# Fitting a minibinder to the Pathogenicity locus protein

This site on the Pathogenicity locus protein mixes greasy side chains with acids, hydroxyls and exposed backbone. A binder has to cover the nonpolar surface without stripping water from polar groups and leaving them unpartnered.

Target sequence: MNSEKEILKSLQVIPGIGKSIAGDLYFLGIRSVSDLKNKNPQLLYDKMTHLTGVQHDRCLLYVFRCAVYFASTIKHEKKKLDWWYWKD

The starting binder, a helical protein of 89 residues: QSLEELLRRARRRLIRFFVDHRREGGEVDEEFEREYLRLMEEEVRGIAEEAGLSPEEVEAIREDFYYLYEWMRYQSIRKLERVLAKLEQ

Predicted structure:
Amino acid sequence: MNSEKEILKSLQVIPGIGKSIAGDLYFLGIRSVSDLKNKNPQLLYDKMTHLTGVQHDRCLLYVFRCAVYFASTIKHEKKKLDWWYWKD
Amino acid sequence: QSLEELLRRARRRLIRFFVDHRREGGEVDEEFEREYLRLMEEEVRGIAEEAGLSPEEVEAIREDFYYLYEWMRYQSIRKLERVLAKLEQ
Repeated sequence: MNSEKEILKSLQVIPGIGKSIAGDLYFLGIRSVSDLKNKNPQLLYDKMTHLTGVQHDRCLLYVFRCAVYFASTIKHEKKKLDWWYWKD
Repeated sequence: QSLEELLRRARRRLIRFFVDHRREGGEVDEEFEREYLRLMEEEVRGIAEEAGLSPEEVEAIREDFYYLYEWMRYQSIRKLERVLAKLEQ
């Protein structure tokens, strides 16, 4: 059983995920890197709007795309670990 | 005022209350949590009365504002200030 602090620290291994965005993931129900496997980044982003009542910076969506890729693949391409790779 | 406007105003007030505390160097502790919850209940009651909300709608809003508090505890002051600025426009 992992404490809240241990969970938040473990999420920060994801490229582009600091304390603030780890908190976002935690309140979206994510408890481990593996919980991101095959999640929908757009849905995660939209849930943030519901929580705060404002639309967040679009870079958050790009970070979520990168995080789902990170969690969903075993061997990573270096360029895809840069969240800005996921810009549309 | 529409329900959307009432909710926006309440979020602005709750987030500002939190941000002001952080700017003054305050700890987010049990005493602060009690003060936040007091303000939160005042905001929820005001919205419920003005918008004529059902008990179910009131509980949903209360839950949303409590999750907002929990989320704010993990955010940088800079992030919270950006959210607040969008709500103040």

Nothing here is measured in a lab: both the structures and the effect of each edit are computer predictions. Every mutant is built on the best design so far, and all edits are to the binder.

## p.Arg11Thr/p.Trp71Gln

Problem: Arg11, in helix 1, hydrogen-bonds to the target's His50 backbone. Trp71, in helix 3, bonds to target Asp24 and nestles among Phe27, Met48, Leu51, Thr52 and His56. Can smaller polar residues stand in?

Solution: Predicted binding is sharply reduced, with no reliable pose. Losing the large indole ring probably matters, though either edit could be responsible.

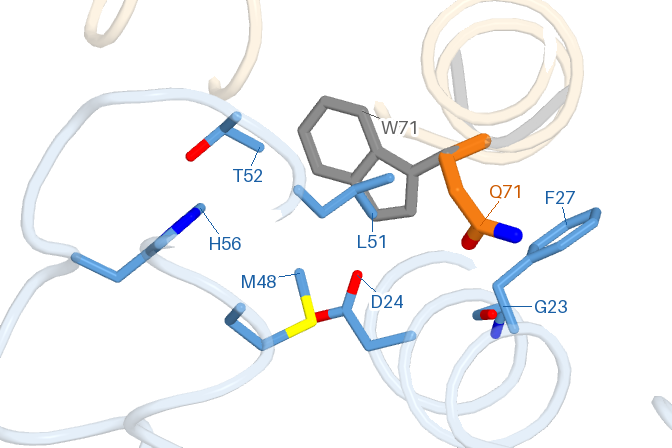
p.Trp71Gln overlaid on the earlier pose near target Asp24, Phe27 and Leu51, with the old side chain gray, the new orange and target residues blue. Dashes in these pictures mark polar contacts in a single prediction; the discussion ignores those that don't recur across predictions.

## p.Gln75Leu

Problem: Gln75, in a loop, hydrogen-bonds to target Ser20 and Asp24. What does leucine do here?

Solution: It is predicted to weaken binding greatly, and the binder's placement becomes uncertain. Leucine's side chain cannot hydrogen-bond, so it likely leaves these polar groups unsatisfied.

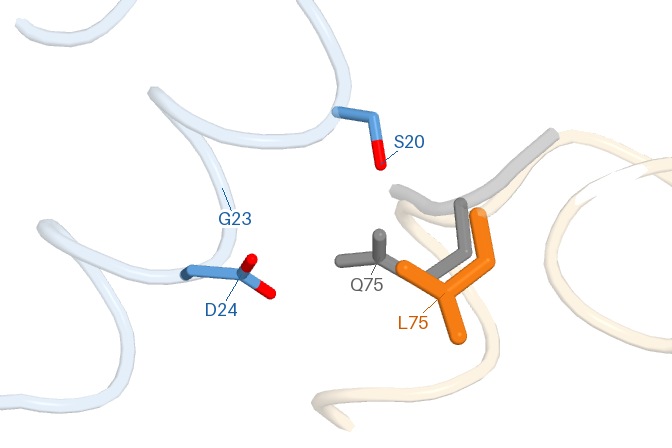
p.Gln75Leu beside target Ser20, Gly23 and Asp24.

## p.Trp71Asp/p.Tyr74Met

Problem: Trp71 shares target Phe27 with Tyr74, which also touches target Leu8 and hydrogen-bonds to Glu4. Can helix 3 trade both rings for aspartate and methionine?

Solution: This is a far poorer predicted binder, without a dependable pose. Plausibly, aromatic packing is lost while the new acid repels target Asp24.

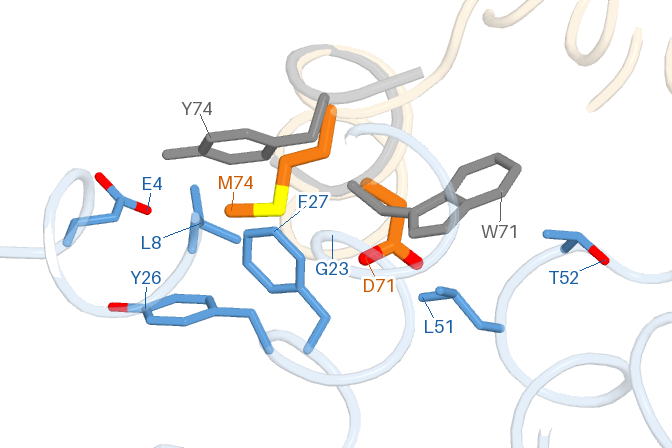
p.Trp71Asp/p.Tyr74Met overlaid on the earlier pose near target Glu4, Leu8, Phe27 and Leu51.

## p.Leu37Gln

Problem: Leu37, in helix 2, makes no lasting target contact. Does a polar replacement matter?

Solution: Predicted binding is essentially unchanged, likely because glutamine also stays off the interface. Binder Glu70 now lies near the similarly charged target Glu4. The edit is not kept.

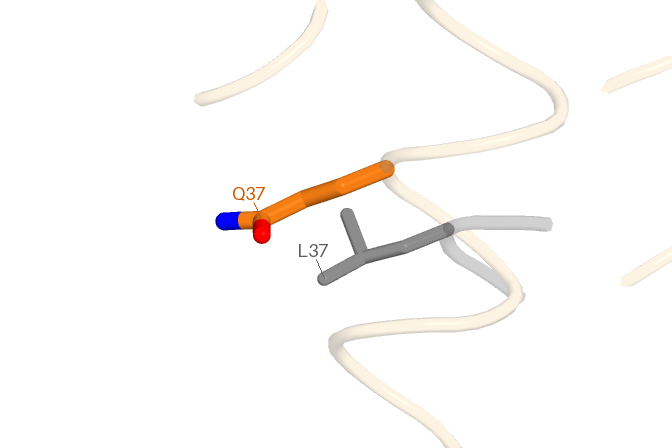
p.Leu37Gln, with no target residue near enough to draw.

## p.Arg11Ile/p.Asp64Glu

Problem: Arg11 bonds to the target's His50 backbone and rests against Gly53, while Asp64, in helix 3, grazes that histidine. How do isoleucine and a longer acid fare?

Solution: The mutant is predicted to bind worse and cannot be placed with confidence. Isoleucine's inability to replace arginine's hydrogen bond may be why, but Glu64 could contribute.

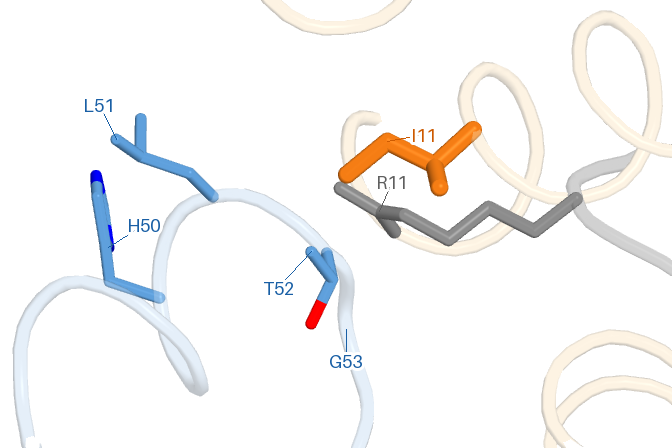
p.Arg11Ile near target His50 through Gly53.

## p.Leu68Phe/p.Tyr74Phe

Problem: In helix 3, Leu68 brushes target Leu51 and Thr52, and Tyr74 hydrogen-bonds to target Glu4. What if both become phenylalanine?

Solution: Predicted binding is improved, and both edits carry forward. Phe68 rests on target Thr52, while Phe74 gives up the hydrogen bond but still covers target Glu4, Leu8 and Phe27. The ring at 74 seems to matter more than its hydroxyl, though neither edit can take sole credit.

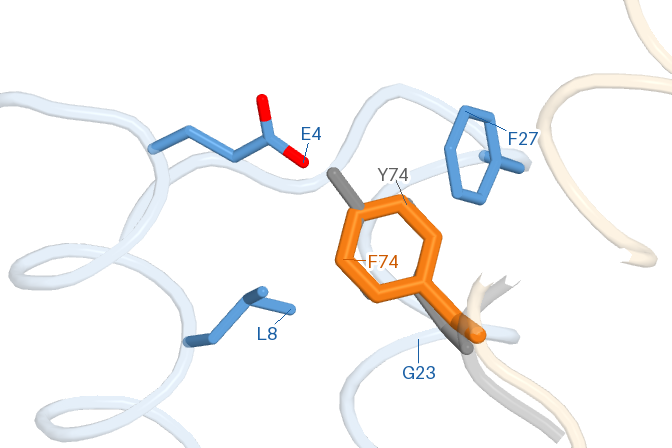
p.Tyr74Phe among target Glu4, Leu8, Gly23 and Phe27.

## p.Arg11Val/p.Glu70Leu

Problem: Arg11 now bonds to the backbone of target His50 and Leu51, and Glu70, in helix 3, leans on target Phe27. Do hydrophobic replacements suit them?

Solution: The pair is predicted to impair binding severely, leaving no trustworthy pose. Valine's side chain cannot bond to the backbone, a likely cost, while leucine's share is unknown.

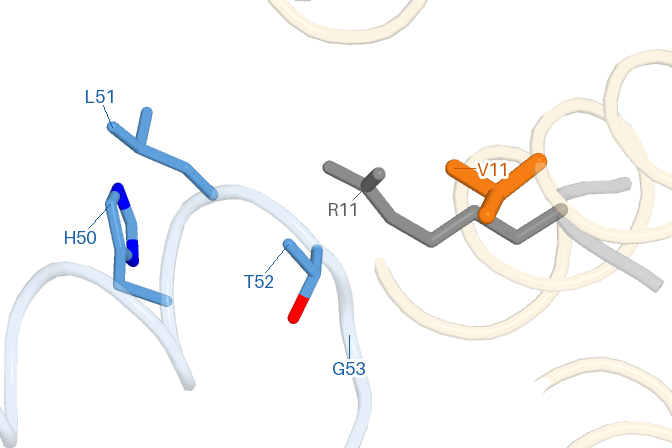
p.Arg11Val facing target His50 through Gly53.

## p.Leu87Trp

Problem: Leu87, in helix 4, sits against target Val54. What does a larger hydrophobic group bring?

Solution: Predicted binding is reduced, and the pose becomes doubtful. Tryptophan may be too bulky for this spot.

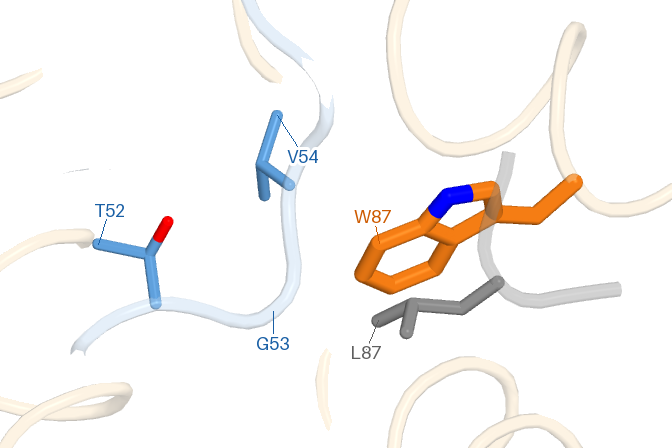
p.Leu87Trp beside target Thr52, Gly53 and Val54.

## p.Lys79Arg

Problem: Lys79, in helix 4, hydrogen-bonds to target Ser20 and forms a salt bridge with Asp24. Does the kind of positive charge matter?

Solution: Arginine is predicted to strengthen binding and is kept. Its partners are the same, so the contacts alone do not explain the gain. Its broad guanidinium group may meet them with better geometry.

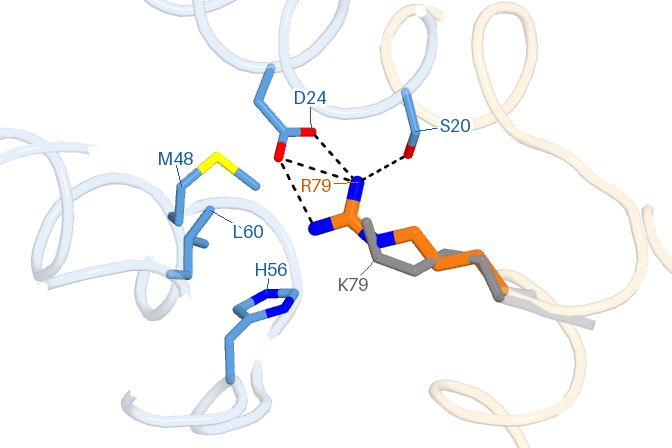
p.Lys79Arg near target Ser20, Asp24 and His56.

## p.Arg12Ala/p.Tyr67Ile

Problem: Arg12, in helix 1, has no stable target partner, and Tyr67, in helix 3, lies against target Phe27. What happens when both shrink?

Solution: The mutant is a much better predicted binder and becomes the best design so far. Ile67 only skims target Phe27 and Leu51, but binder Gln75 now presses against target Ser20 and bonds to its backbone. Less bulk may let the binder settle closer, through either edit or both.

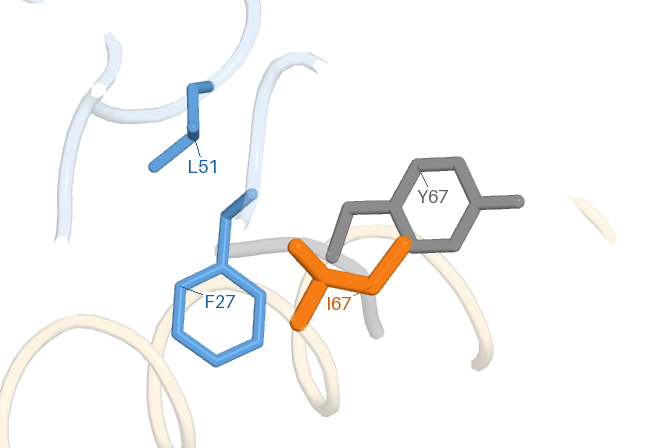
p.Tyr67Ile next to target Phe27 and Leu51.

## p.Asp64Arg/p.Val83Ala

Problem: Asp64 now hydrogen-bonds to target His50, and Val83, in helix 4, touches target Val54. What follows from reversing one's charge and trimming the other?

Solution: Predicted binding is greatly reduced. Ala83 still meets target Val54, but Arg64 hardly reaches His50. Binder Arg11 shifts its backbone bonding from target His50 and Leu51 to Thr52, suggesting a disturbed fit.

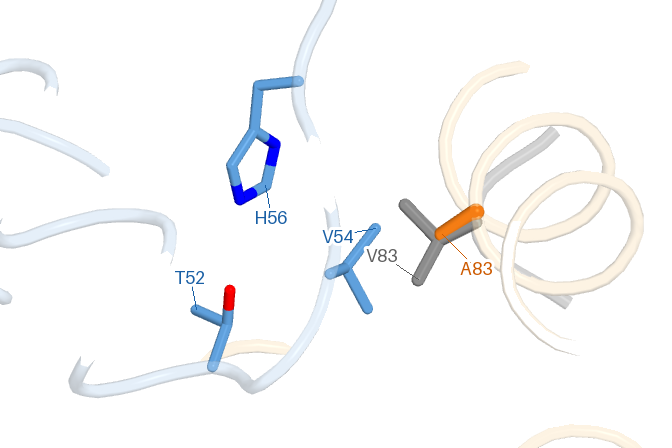
p.Val83Ala near target Thr52, Val54 and His56.

## p.Asp64Arg/p.Lys86Ser

Problem: Lys86, in helix 4, lies along target Val54 and bonds to the Gln55 backbone. How does serine fare there, with arginine replacing Asp64 opposite target His50?

Solution: The mutant is predicted to bind far worse. Ser86 loses touch with the target, and Arg64 bonds to the His50 backbone while binder Arg11 lets go of it. Both losses probably count.

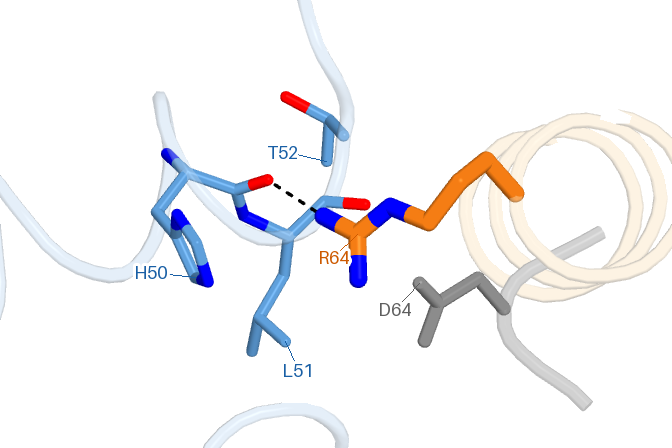
p.Asp64Arg beside target His50, Leu51 and Thr52.

## p.Asp64Arg/p.Glu70Lys

Problem: Asp64 bonds to target His50, while Glu70 touches target Phe27 close to the acidic Glu4. What if both turn positive?

Solution: Together they are predicted to weaken binding. Lys70 finds no steady partner, and Arg64 again takes the target's His50 backbone, apparently at binder Arg11's expense.

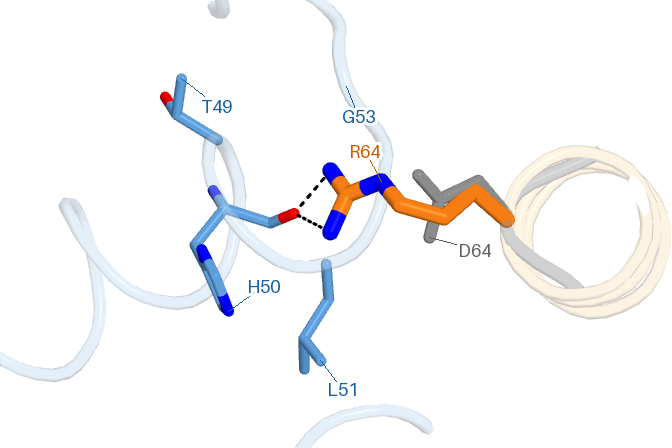
p.Asp64Arg near target His50 and Leu51, with the old binder overlaid on the new pose.

## p.Met40Ala/p.Asp64Arg

Problem: Met40, in helix 2, has no regular target contact. How does alanine there combine with replacing Asp64, the partner of target His50?

Solution: Predicted binding is reduced. Ala40 stays off the target, and Arg64 supplants binder Arg11 on the His50 backbone. That exchange is a likely cause, although losing methionine could also loosen the binder's fold.

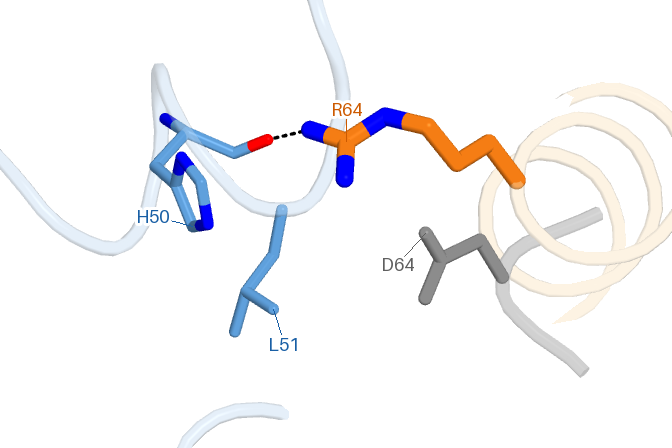
p.Asp64Arg facing target His50 and Leu51.

## p.Asp64Arg/p.Ser76Asp

Problem: Asp64 holds target His50, whereas the loop residue Ser76 holds nothing steadily. What do arginine and aspartate do in their places?

Solution: They are predicted to impair binding heavily. Arg64 merely grazes target His50 and Leu51, and binder Arg11 loses its bonds to both. Asp76 brushes target Ser20, perhaps bringing unwelcome negative charge toward Asp24.

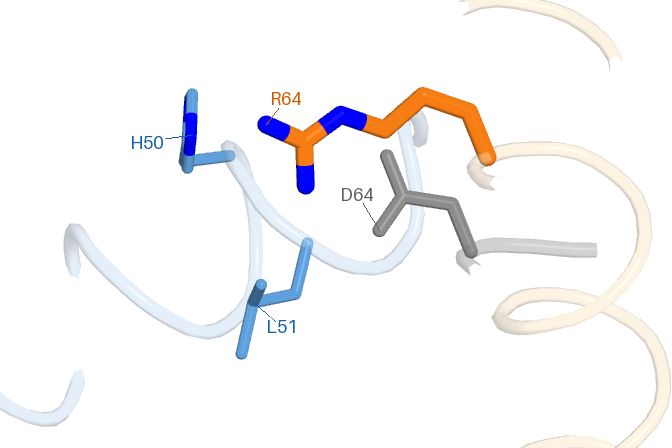
p.Asp64Arg alongside target His50 and Leu51.

## p.Phe68Leu/p.Glu70Lys

Problem: Phe68 rests on target Thr52, and Glu70 on target Phe27 near Glu4. What comes of restoring leucine and swapping the acid for lysine?

Solution: The mutant is predicted to bind better, and both edits are kept. Leu68 lightly touches target Leu51 and Thr52, Lys70 lies against target Phe27, and binder Phe74 trades target Gly23 for Lys19. Relief of repulsion from Glu4 is a plausible reason, which Arg64 may have masked earlier, but lysine is not tested alone.

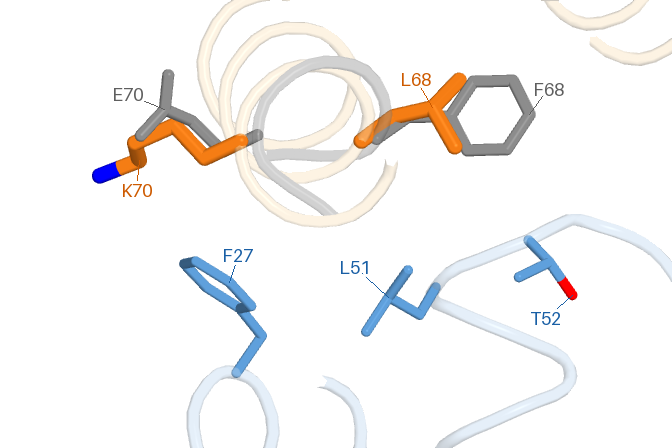
p.Phe68Leu/p.Glu70Lys near target Phe27, Leu51 and Thr52.

## p.Gln1Met/p.Asp64Arg

Problem: Gln1, at the binder's tip, has no settled target contact, and Asp64 still bonds to target His50. How do methionine and arginine behave in this updated design?

Solution: The result is a poorer predicted binder. Met1 stays clear of the target and Arg64 bonds to His50, but binder Arg11, Lys70 and Trp71 lose target His50, Phe27 and Leu51, respectively. The longer side chain at 64 may nudge the interface out of register.

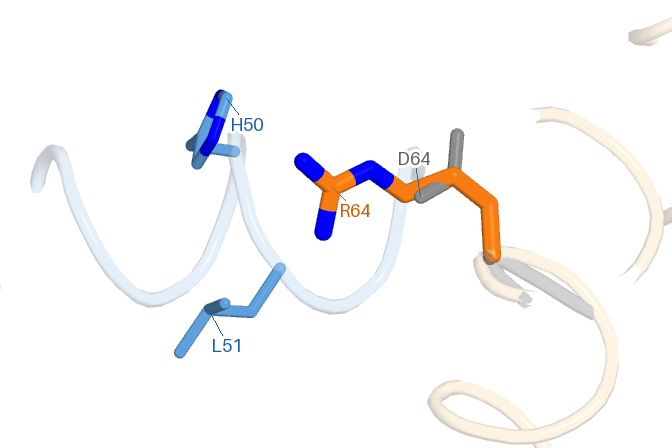
p.Asp64Arg by target His50 and Leu51, with the old binder overlaid on the new pose.

## p.Arg11Pro/p.Lys86Arg

Problem: Arg11 and Lys86 bond to the target's backbone at His50 and Gln55, respectively. Can proline and arginine take over?

Solution: Predicted binding is steeply reduced. Arg86 preserves lysine's contacts, whereas Pro11 has no steady ones. Proline is the likelier cause, since it donates no hydrogen bond and tends to disrupt helices.

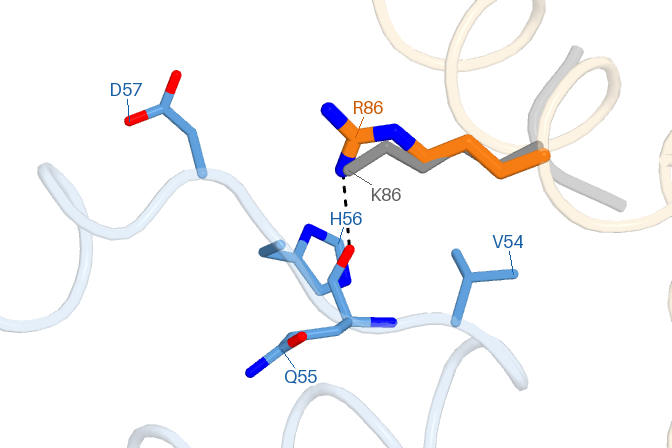
p.Lys86Arg beside target Val54 through Asp57.

## p.Asp64Arg/p.Arg78Pro

Problem: Arg78, in helix 4, makes no sustained target contact. What does proline do there, with arginine replacing Asp64 at target His50?

Solution: The mutant is predicted to bind much worse. Arg64 bonds to target His50, but binder Arg11, Lys70 and Trp71 again lose contacts. Pro78 stays off the target yet may distort the helix carrying binder Arg79.

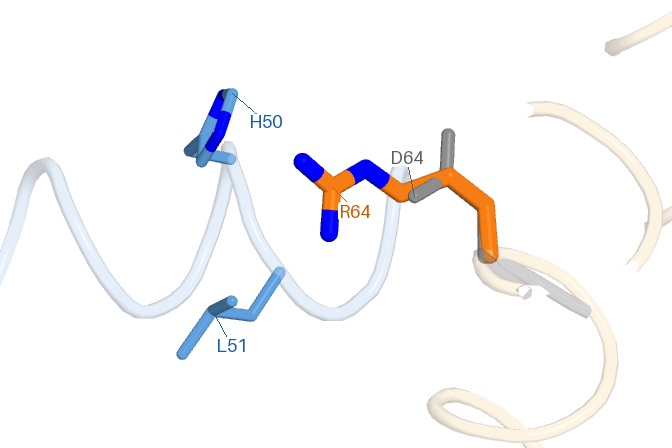
p.Asp64Arg opposite target His50 and Leu51, with the old binder overlaid on the new pose.

## The resulting design

The best design overall is p.Arg12Ala/p.Tyr67Ile/p.Glu70Lys/p.Tyr74Phe/p.Lys79Arg, with position 68 back to leucine. It is predicted to bind far better than the starting design, with a confidently modelled interface.

Final sequence: QSLEELLRRARARLIRFFVDHRREGGEVDEEFEREYLRLMEEEVRGIAEEAGLSPEEVEAIREDFYILYKWMRFQSIRRLERVLAKLEQ

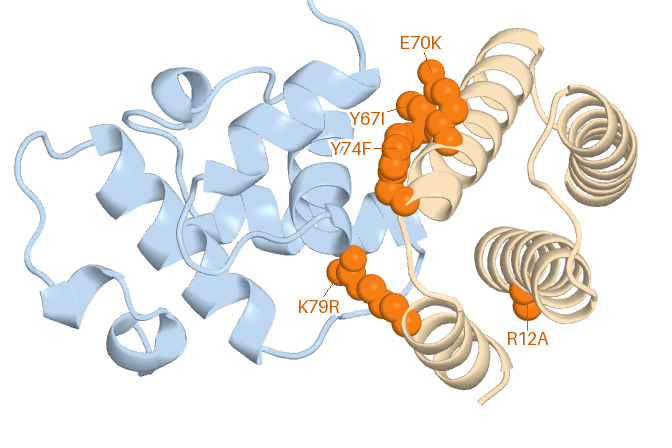
The final complex, with the target pale blue, the binder pale orange and side chains that differ from the start as orange spheres.

## What this target wants

The predictions favor a nonpolar cluster around target Phe27, formed by binder Trp71, Phe74, Ile67 and the long side chain of Lys70. Beside it, they favor hydrogen-bond donors: binder Gln75 and Arg79 for target Ser20, and binder Trp71 and Arg79 for target Asp24. Positive charge appears to suit the area around target Glu4, where binder Arg73 forms a salt bridge.

At target His50, the preferred arrangement is a short acid at binder position 64, with Arg11 reaching the target's backbone. Binder Val83, Lys86 and Leu87 surround target Val54 with aliphatic surface, and the lysine also bonds to the target's Gln55 backbone.

Single edits argue against leucine at binder position 75 and tryptophan at 87. With less certainty, because the edits come in pairs, the predictions also disfavor replacing Arg11 or Trp71, shortening 83 or 86, adding an acid at 76 and putting proline in a helix. Arginine at 64 is never tried alone, but every mutant carrying it loses Arg11's bond to target His50 and is predicted to bind worse.